# Minibinder swaps against a DUF1643 domain-containing protein

The target is a DUF1643 domain-containing protein from Alphaproteobacteria.

Target sequence: MIEREHSADGVTSRAYYSPCERYRYGLERVWGQGPSLLYVMLNPSTADELRNDPTIERCQRRAVQLGFGAMRIANLFAWRATRPEDLRKARAPVGTENDALLRAWHDQADMTLAAWGVHGALMGRGPALAAALPGVLHHLGLTRDGHPRHPLYVSYKVAPAPWPEAERYPVTPARIAGG

Starting binder: DDDDDDDDFRGASSEEERDELLREMAELLVEFARRGEDPLALVRAEPAYYFRRRHADRLERFAEEELAAQ

Here is the predicted structure of the unmutated complex.
């Protein structure tokens, strides 16, 4: 992985890319002391180590309001795309190092928020990851079909709620093909 | 495409929660504009449904309220 770092205004930021930079595996912001929050979303958009987009800005403001001193962003798919349609056209949208980084960051996090939205159904990634991650997950609400909501669309007033294993896609699990 | 974004939005519950979300988005856009960002570029970089179809008038009103509160 290629690592890039930037510090400004009391915030240290890091981003982790494939050598070709078509994949962003992780994004980190550290602004204080305290626990760390991991978001697991759909896929990266335009935010990087230098600049927030609206999604990452809202993620950061939420983490600050909840009392965290750091946040990390990982994704179901590491392929950089702004639209779900473009993600569907990618040949290998997960990225070879994505699951390893995601699991390591989950193990290190004080809280993991599942937050990939309805498009997490693509390639069965959301259900597969929810089944594979050990321990406690949280969410900011579930959509009608049981997907954890994307944080762009959730008010800061909504507190994280536990996502017990029994509530994670509860229809009888058929064999889940990996992504 | 707009319907997919609306399904994520519907996972939220009440009109009160939706109004609070729109106020938060308006505050965000006002802040990005104050930082010198082009609000239209920000809309184009994210799925733009909160500006374009169902919430544009309400979002504009909340942004005006946010500017007046500063």
């Amino acid at each position: 992985m290629i690592e890039r770092e930037h510090s400004a205004d009391g915030v240290t930021s890091r981003a982790y890319y494939s050598p070709c930079e078509r994949y962003r595996y992780g994004l980190e912001r550290v602004w204080g002391q305290g626990p760390s929050l991991l978001y697991v979303m759909l896929n990266p958009s335009t935010a990087d180590e230098l600049r927030n987009d609206p999604t990452i800005e809202r993620c950061q403001r939420r983490a600050v309001q909840l009392g965290f001193g750091a946040m990390r962003i990982a994704n179901l798919f590491a392929w950089r795309a702004t639209r779900p349609e473009d993600l569907r056209k990618a040949r290998a949208p997960v990225g070879t190092e994505n699951d390893a980084l995601l699991r390591a960051w989950h193990d290190q996090a004080d809280m993991t928020l599942a937050a990939w939205g309805v498009h997490g159904a693509l390639m069965g990634r959301g259900p597969a990851l929810a089944a594979a991650l050990p321990g406690v997950l949280h969410h900011l609400g579930l959509t009608r079909d049981g997907h954890p909501r994307h944080p762009l669309y959730v008010s800061y007033k909504v507190a994280p709620a536990p996502w017990p294993e029994a509530e994670r896609y509860p229809v009888t699990p058929a064999r889940i093909a990996g992504g | 495409d707009d319907d997919d974004d609306d399904d994520d939005f519907r996972g939220a519950s009440s009109e009160e929660e939706r109004d609070e979300l729109l106020r938060e988005m308006a505050e965000l856009l006002v802040e990005f504009a104050r930082r010198g960002e082009d609000p239209l570029a920000l809309v184009r970089a994210e799925p733009a449904y909160y500006f374009r179809r169902r919430h544009a008038d309400r979002l504009e009103r909340f942004a005006e309220e946010e500017l007046a509160a500063q």

All structures and binding effects here come from computation, not measurement.

## 1. D5E/D8E

The D5E/D8E binder is predicted to grip the target about as tightly as the start. Position 5 makes no steady contact either way, and E8 repeats D8's contacts with target V118, R149 and Y153. The start remains the running best.

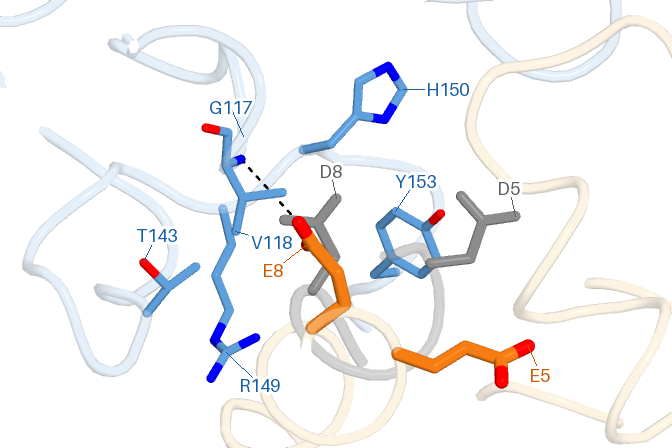
D5E/D8E near target V118, R149 and Y153, with old side chains gray, new ones orange and target residues blue. In every panel, a dashed line is a polar contact in that particular model; only those that persist from model to model count as bonds in the text.

## 2. E24F

Under E24F, the modelled interface becomes weaker. In the binder's first helix, E24 forms a salt bridge with target R58 and hydrogen bonds with S155 and the Y156 backbone. Phenylalanine instead lies against target P54, E57, R58 and R61 in a shifted pose, apparently a poor trade for those polar bonds.

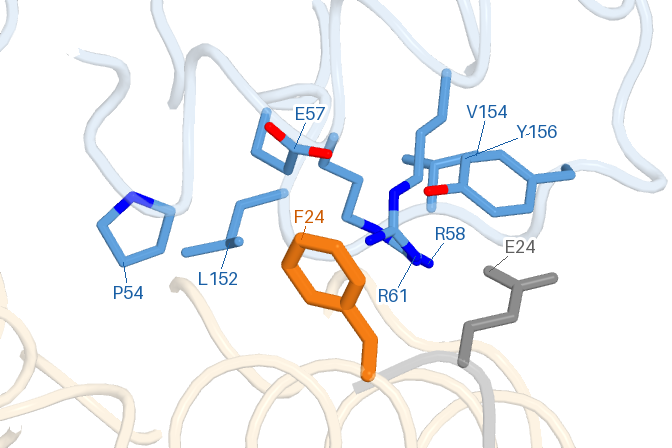
E24F with target P54, E57, R58 and R61.

## 3. L21I/E24Q

The L21I/E24Q change is expected to hurt binding. I21 still touches target Y153 and V154, adding S155. Uncharged Q24 hydrogen-bonds to target R58 but loses the salt bridge and the bonds to S155 and Y156, a plausible cost, though neither swap is isolated.

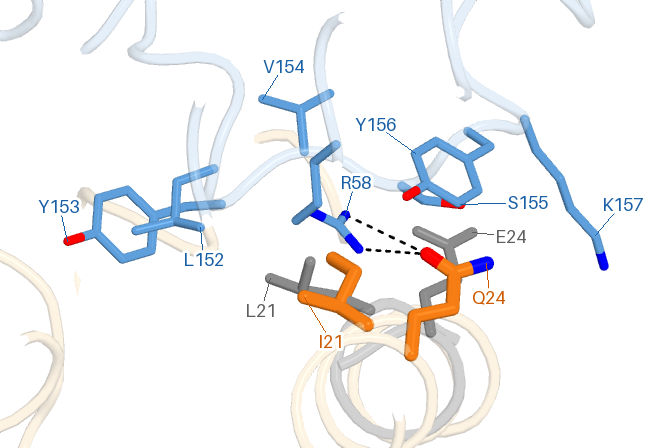
L21I/E24Q with target R58, Y153, S155 and Y156.

## 4. L28V

The L28V form is predicted to grip more tightly. This first-helix position still meets target P54, E57 and R58, but the pose shifts: binder M25 reaches target R58 and Y153, while binder R35 loses its salt bridge to E57. The smaller side chain may let the helix settle better. This becomes the running best.

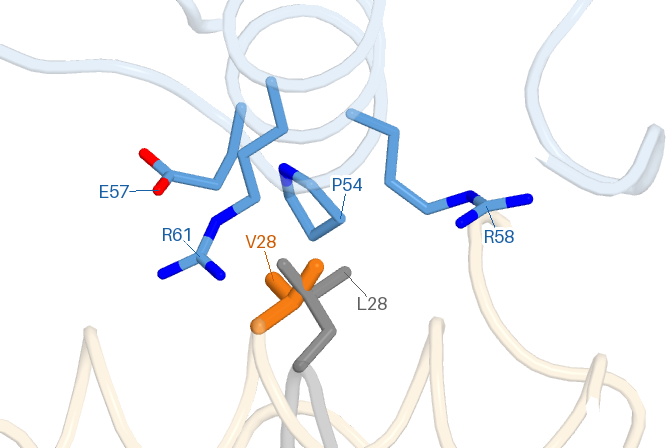
L28V with target P54, E57, R58 and R61.

## 5. D3N/A12D

Under D3N/A12D, the computed interface becomes stronger. Neither loop position touches the target steadily before or after, so contacts do not explain the gain. Both swaps join the running best.

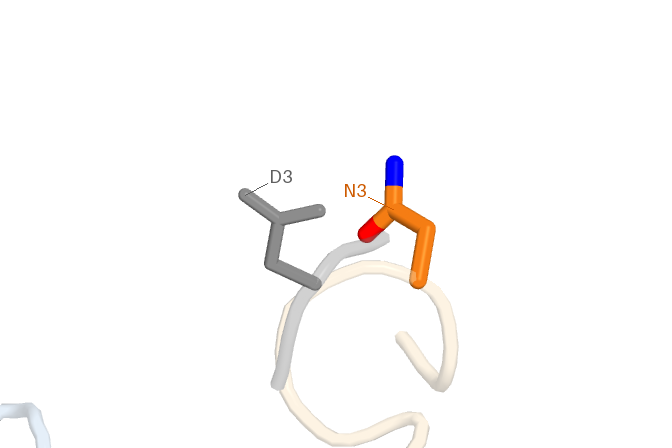
D3N, with the old binder laid onto the new pose and no target residue close enough to draw.

## 6. F32M

The F32M change is predicted to hurt binding badly. Methionine meets the same target residues, D53, P54 and E57, but the pose shifts and binder positions 21, 25 and 28 lose some contacts. A rigid ring probably seats the first helix better than a flexible chain.

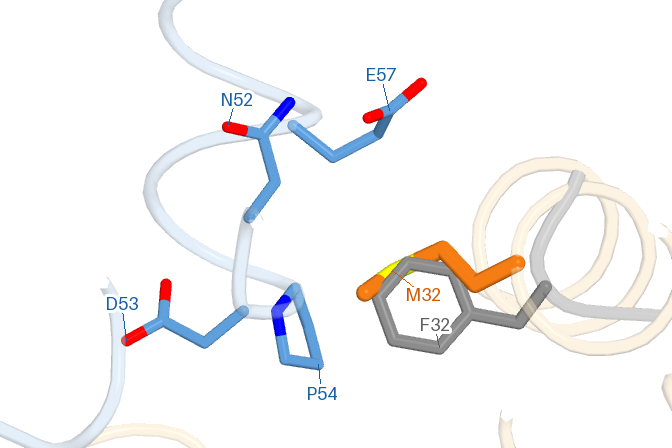
F32M with target N52, D53, P54 and E57.

## 7. D8W/E24N

The D8W/E24N form is expected to grip far less tightly. W8 touches target Y153 as D8 does. The shorter, neutral N24 gives up the salt bridge to target R58 and the hydrogen bonds to S155 and Y156. That loss probably matters, though tryptophan may contribute.

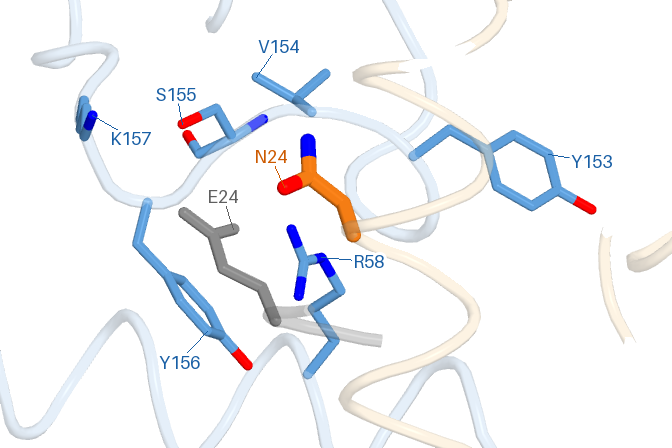
E24N with target R58, S155 and Y156.

## 8. D8E/E24Q

Under D8E/E24Q, the modelled interface becomes much weaker. E8 stays against target Y153. Q24 hydrogen-bonds to target R58, S155 and Y156 but cannot form a salt bridge, and binder E20 loses its own to target K157. This suggests that hydrogen bonds cannot replace the charge, although the swaps come together.

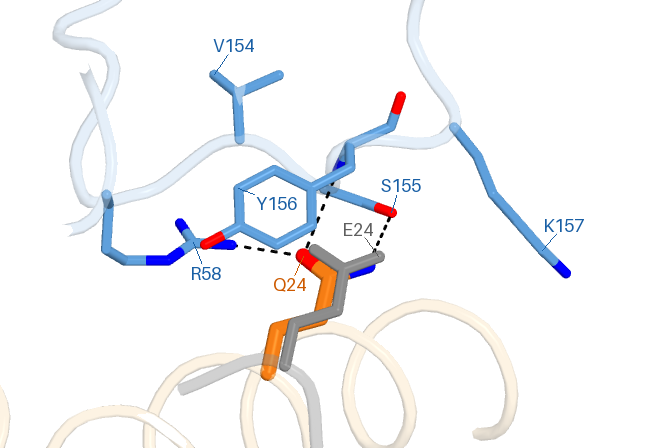
E24Q with target R58, S155, Y156 and K157.

## 9. E31K

The E31K change is computed to hurt binding. First-helix E31 pairs with target R61 while sitting near the like-charged E57, and lysine reverses that arrangement. Repulsion thus remains, and the shifted pose loses other contacts, including binder E20's salt bridge to target K157, which may explain the decline.

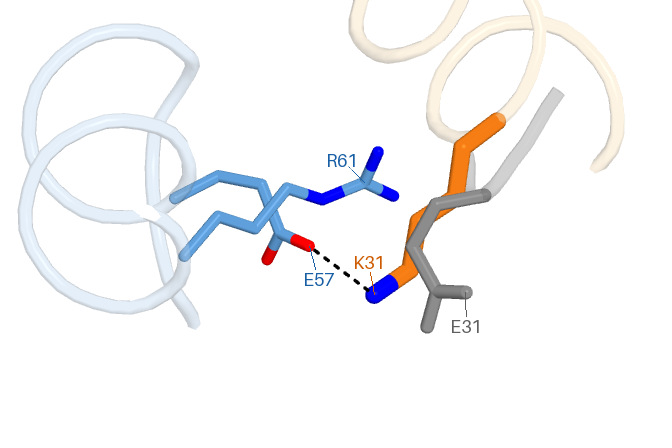
E31K with target E57 and R61.

## 10. E20D/F32I

The E20D/F32I form is predicted to grip far less tightly. It shortens the acid paired with target K157 and removes the ring lying on target D53, P54 and E57. The variant cannot be placed reliably, so its contacts are unknown.

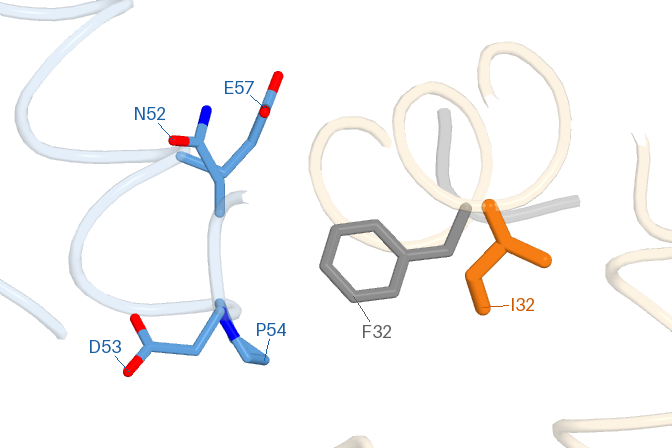
F32I laid onto the earlier design's pose, with target N52, D53, P54 and E57.

## 11. L21M/E24D

Under L21M/E24D, the predicted interface becomes much weaker. M21 exchanges target S155 for V154. D24 keeps the salt bridge to target R58 and the bond to Y156 but loses S155. Reach may therefore matter alongside charge, though methionine could share the blame.

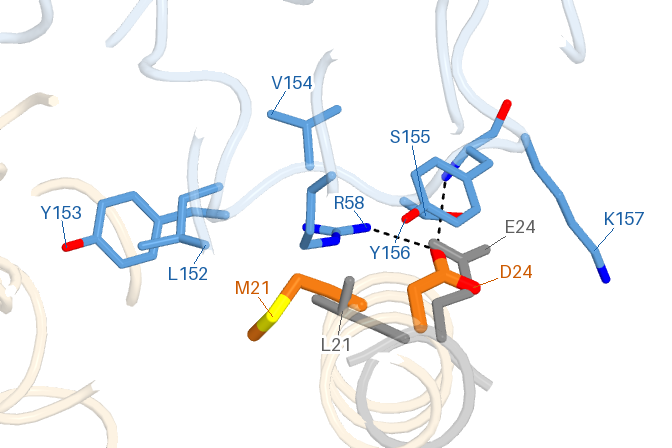
L21M/E24D with target R58, V154, S155 and Y156.

## 12. E20L/Y49A

The E20L/Y49A change is expected to hurt binding severely. L20 still touches target K157 but cannot pair with its charge. In a binder loop, A49 loses tyrosine's packing against target T82 and R83. Either loss could be responsible.

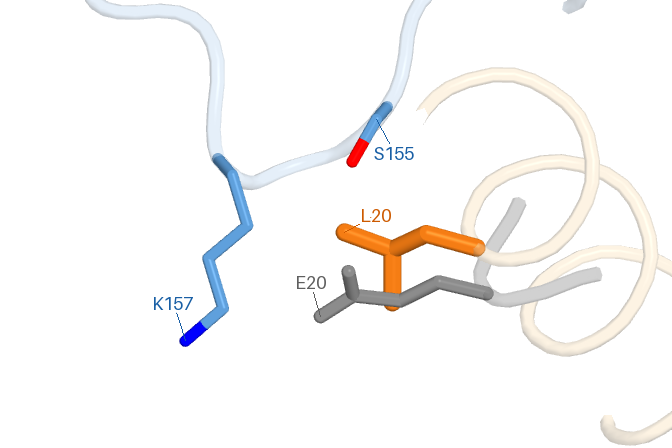
E20L with target S155 and K157.

## 13. F9E

The F9E form is modelled to grip about as tightly as the running best. Neither residue at this loop position holds a steady target contact, which fits the neutral result. The swap is not kept.

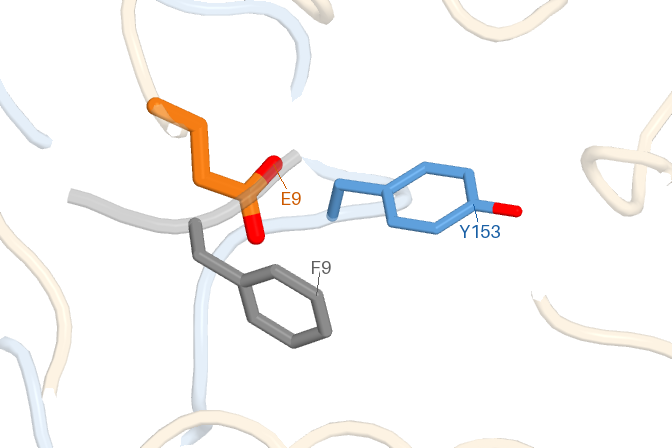
F9E with target Y153.

## 14. D7Y/E27K

Under D7Y/E27K, the computed interface becomes weaker. Y7 gains packing against target Y153, but first-helix position 27 loses its salt bridge to target R61, and the pose shifts. Putting a positive charge near that arginine may outweigh the new packing.

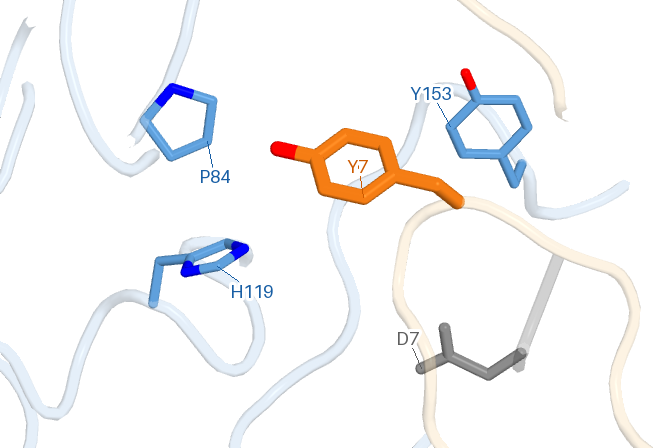
D7Y near target P84, H119 and Y153, with the old binder laid onto the new pose.

## 15. D6G/L21V

The D6G/L21V change is predicted to help binding. V21 keeps leucine's contacts with target Y153 and S155, while G6 only grazes target V118, T143 and H150. Binder D8 and R10 now engage target R149, and binder F9 replaces D8 against Y153. Glycine's flexibility or valine's smaller size may let the loop settle. Both swaps enter the running best.

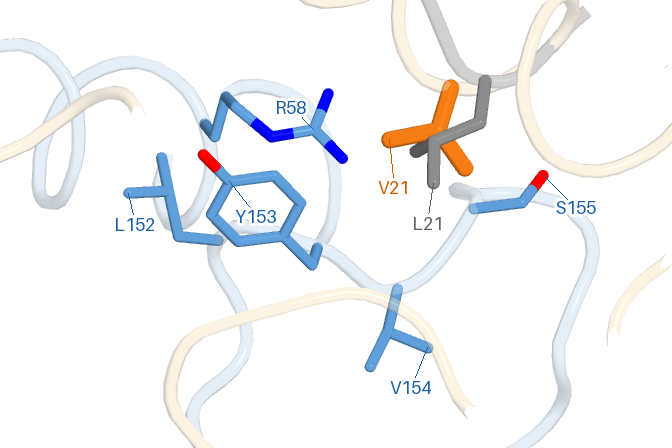
L21V with target Y153, V154 and S155.

## 16. D5A/F32M

The D5A/F32M form is expected to grip less tightly. A5 loses a faint contact with target T143. M32 still meets target D53, P54 and E57, but binder E37 and Y50 lose their bonds to target R51 and D53, respectively. As in variant 6, removing the ring seems to unsettle other contacts.

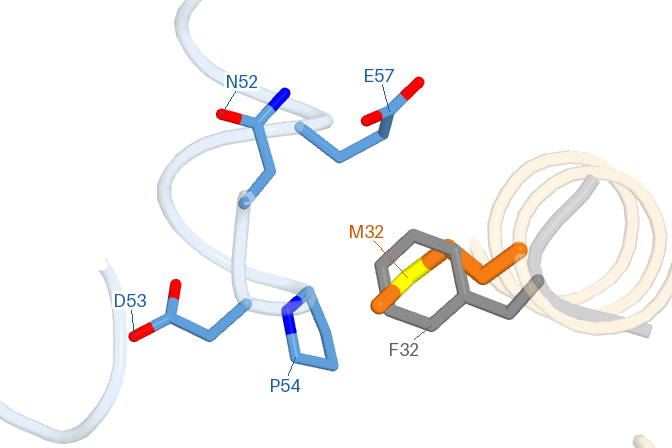
F32M with target N52, D53, P54 and E57.

## 17. D5A/F9E

Under D5A/F9E, the modelled interface becomes weaker. A5 only brushes target V118 and H119. E9 loses the ring's packing against target Y153, and its loop neighbours let go of target R149. F9E, neutral in variant 13, may cost more now that F9 has a partner, though D5A cannot be excluded.

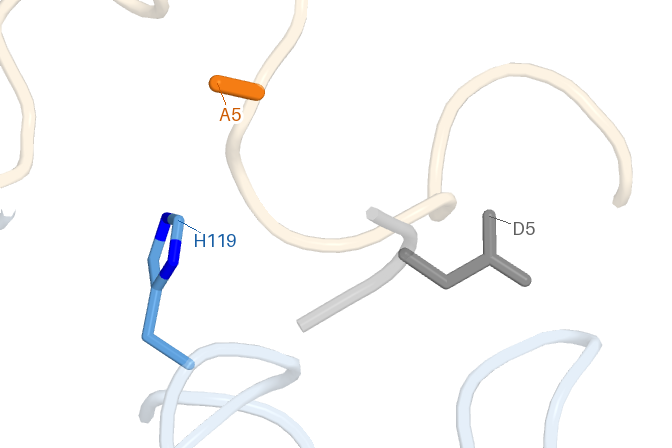
D5A near target H119, with the old binder laid onto the new pose.

## 18. S13Y/M25I

The S13Y/M25I change is predicted to hurt binding. Y13 skims target Y153, and I25 keeps methionine's contacts with target R58, L152 and Y153. Elsewhere, binder E27 loses its salt bridge to target R61. Branched isoleucine may fit the helix less well, but the contacts do not single out either swap.

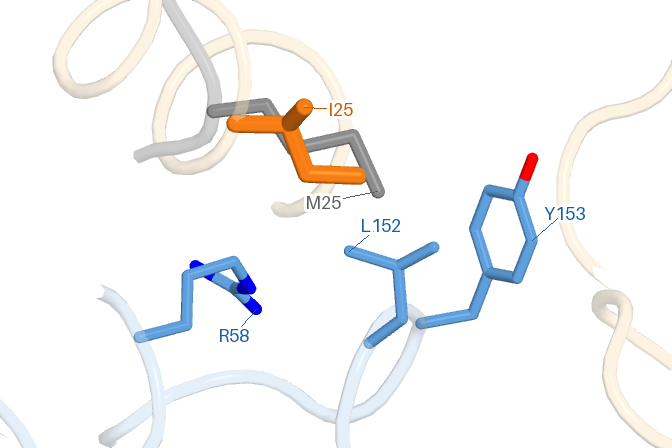
M25I with target R58, L152 and Y153.

## The overall best design

Variant 15 is the overall best, carrying D3N/D6G/A12D/L21V/L28V. It is predicted to bind far better than the start, with a confidently modelled interface.

Final binder: DDNDDGDDFRGDSSEEERDEVLREMAEVLVEFARRGEDPLALVRAEPAYYFRRRHADRLERFAEEELAAQ

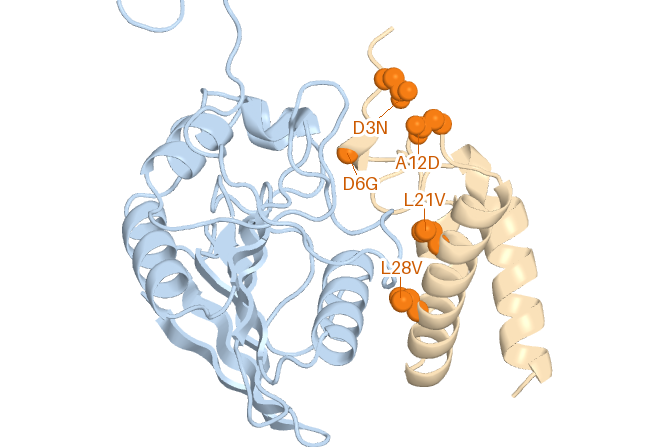
The final complex, with the target pale blue, the binder pale orange and side chains that differ from the start as orange spheres.

## What this target wants

The predictions favor a first helix whose glutamates meet the target's positive charges: binder E20 with K157, E24 with R58, and E27 with R61. E24 also hydrogen-bonds to target S155 and Y156, and every variant replacing it fares worse, although only E24F is tested alone. The evidence for E20 and E27 comes from paired swaps.

For packing, they favor aromatic F32 against target D53, P54 and E57, and compact valine over leucine at binder position 28. With less certainty, they support V21 and M25 near target Y153, and Y49 near target T82. The binder's N-terminal loop tolerates some swaps, and in the best design it brings F9 to target Y153 and D8 and R10 to target R149.

The predictions argue against shortening, neutralizing or reversing those helix glutamates, placing lysine at position 31, or removing the F32 ring. A swap that looks harmless in one design also needs rechecking once its loop makes new contacts.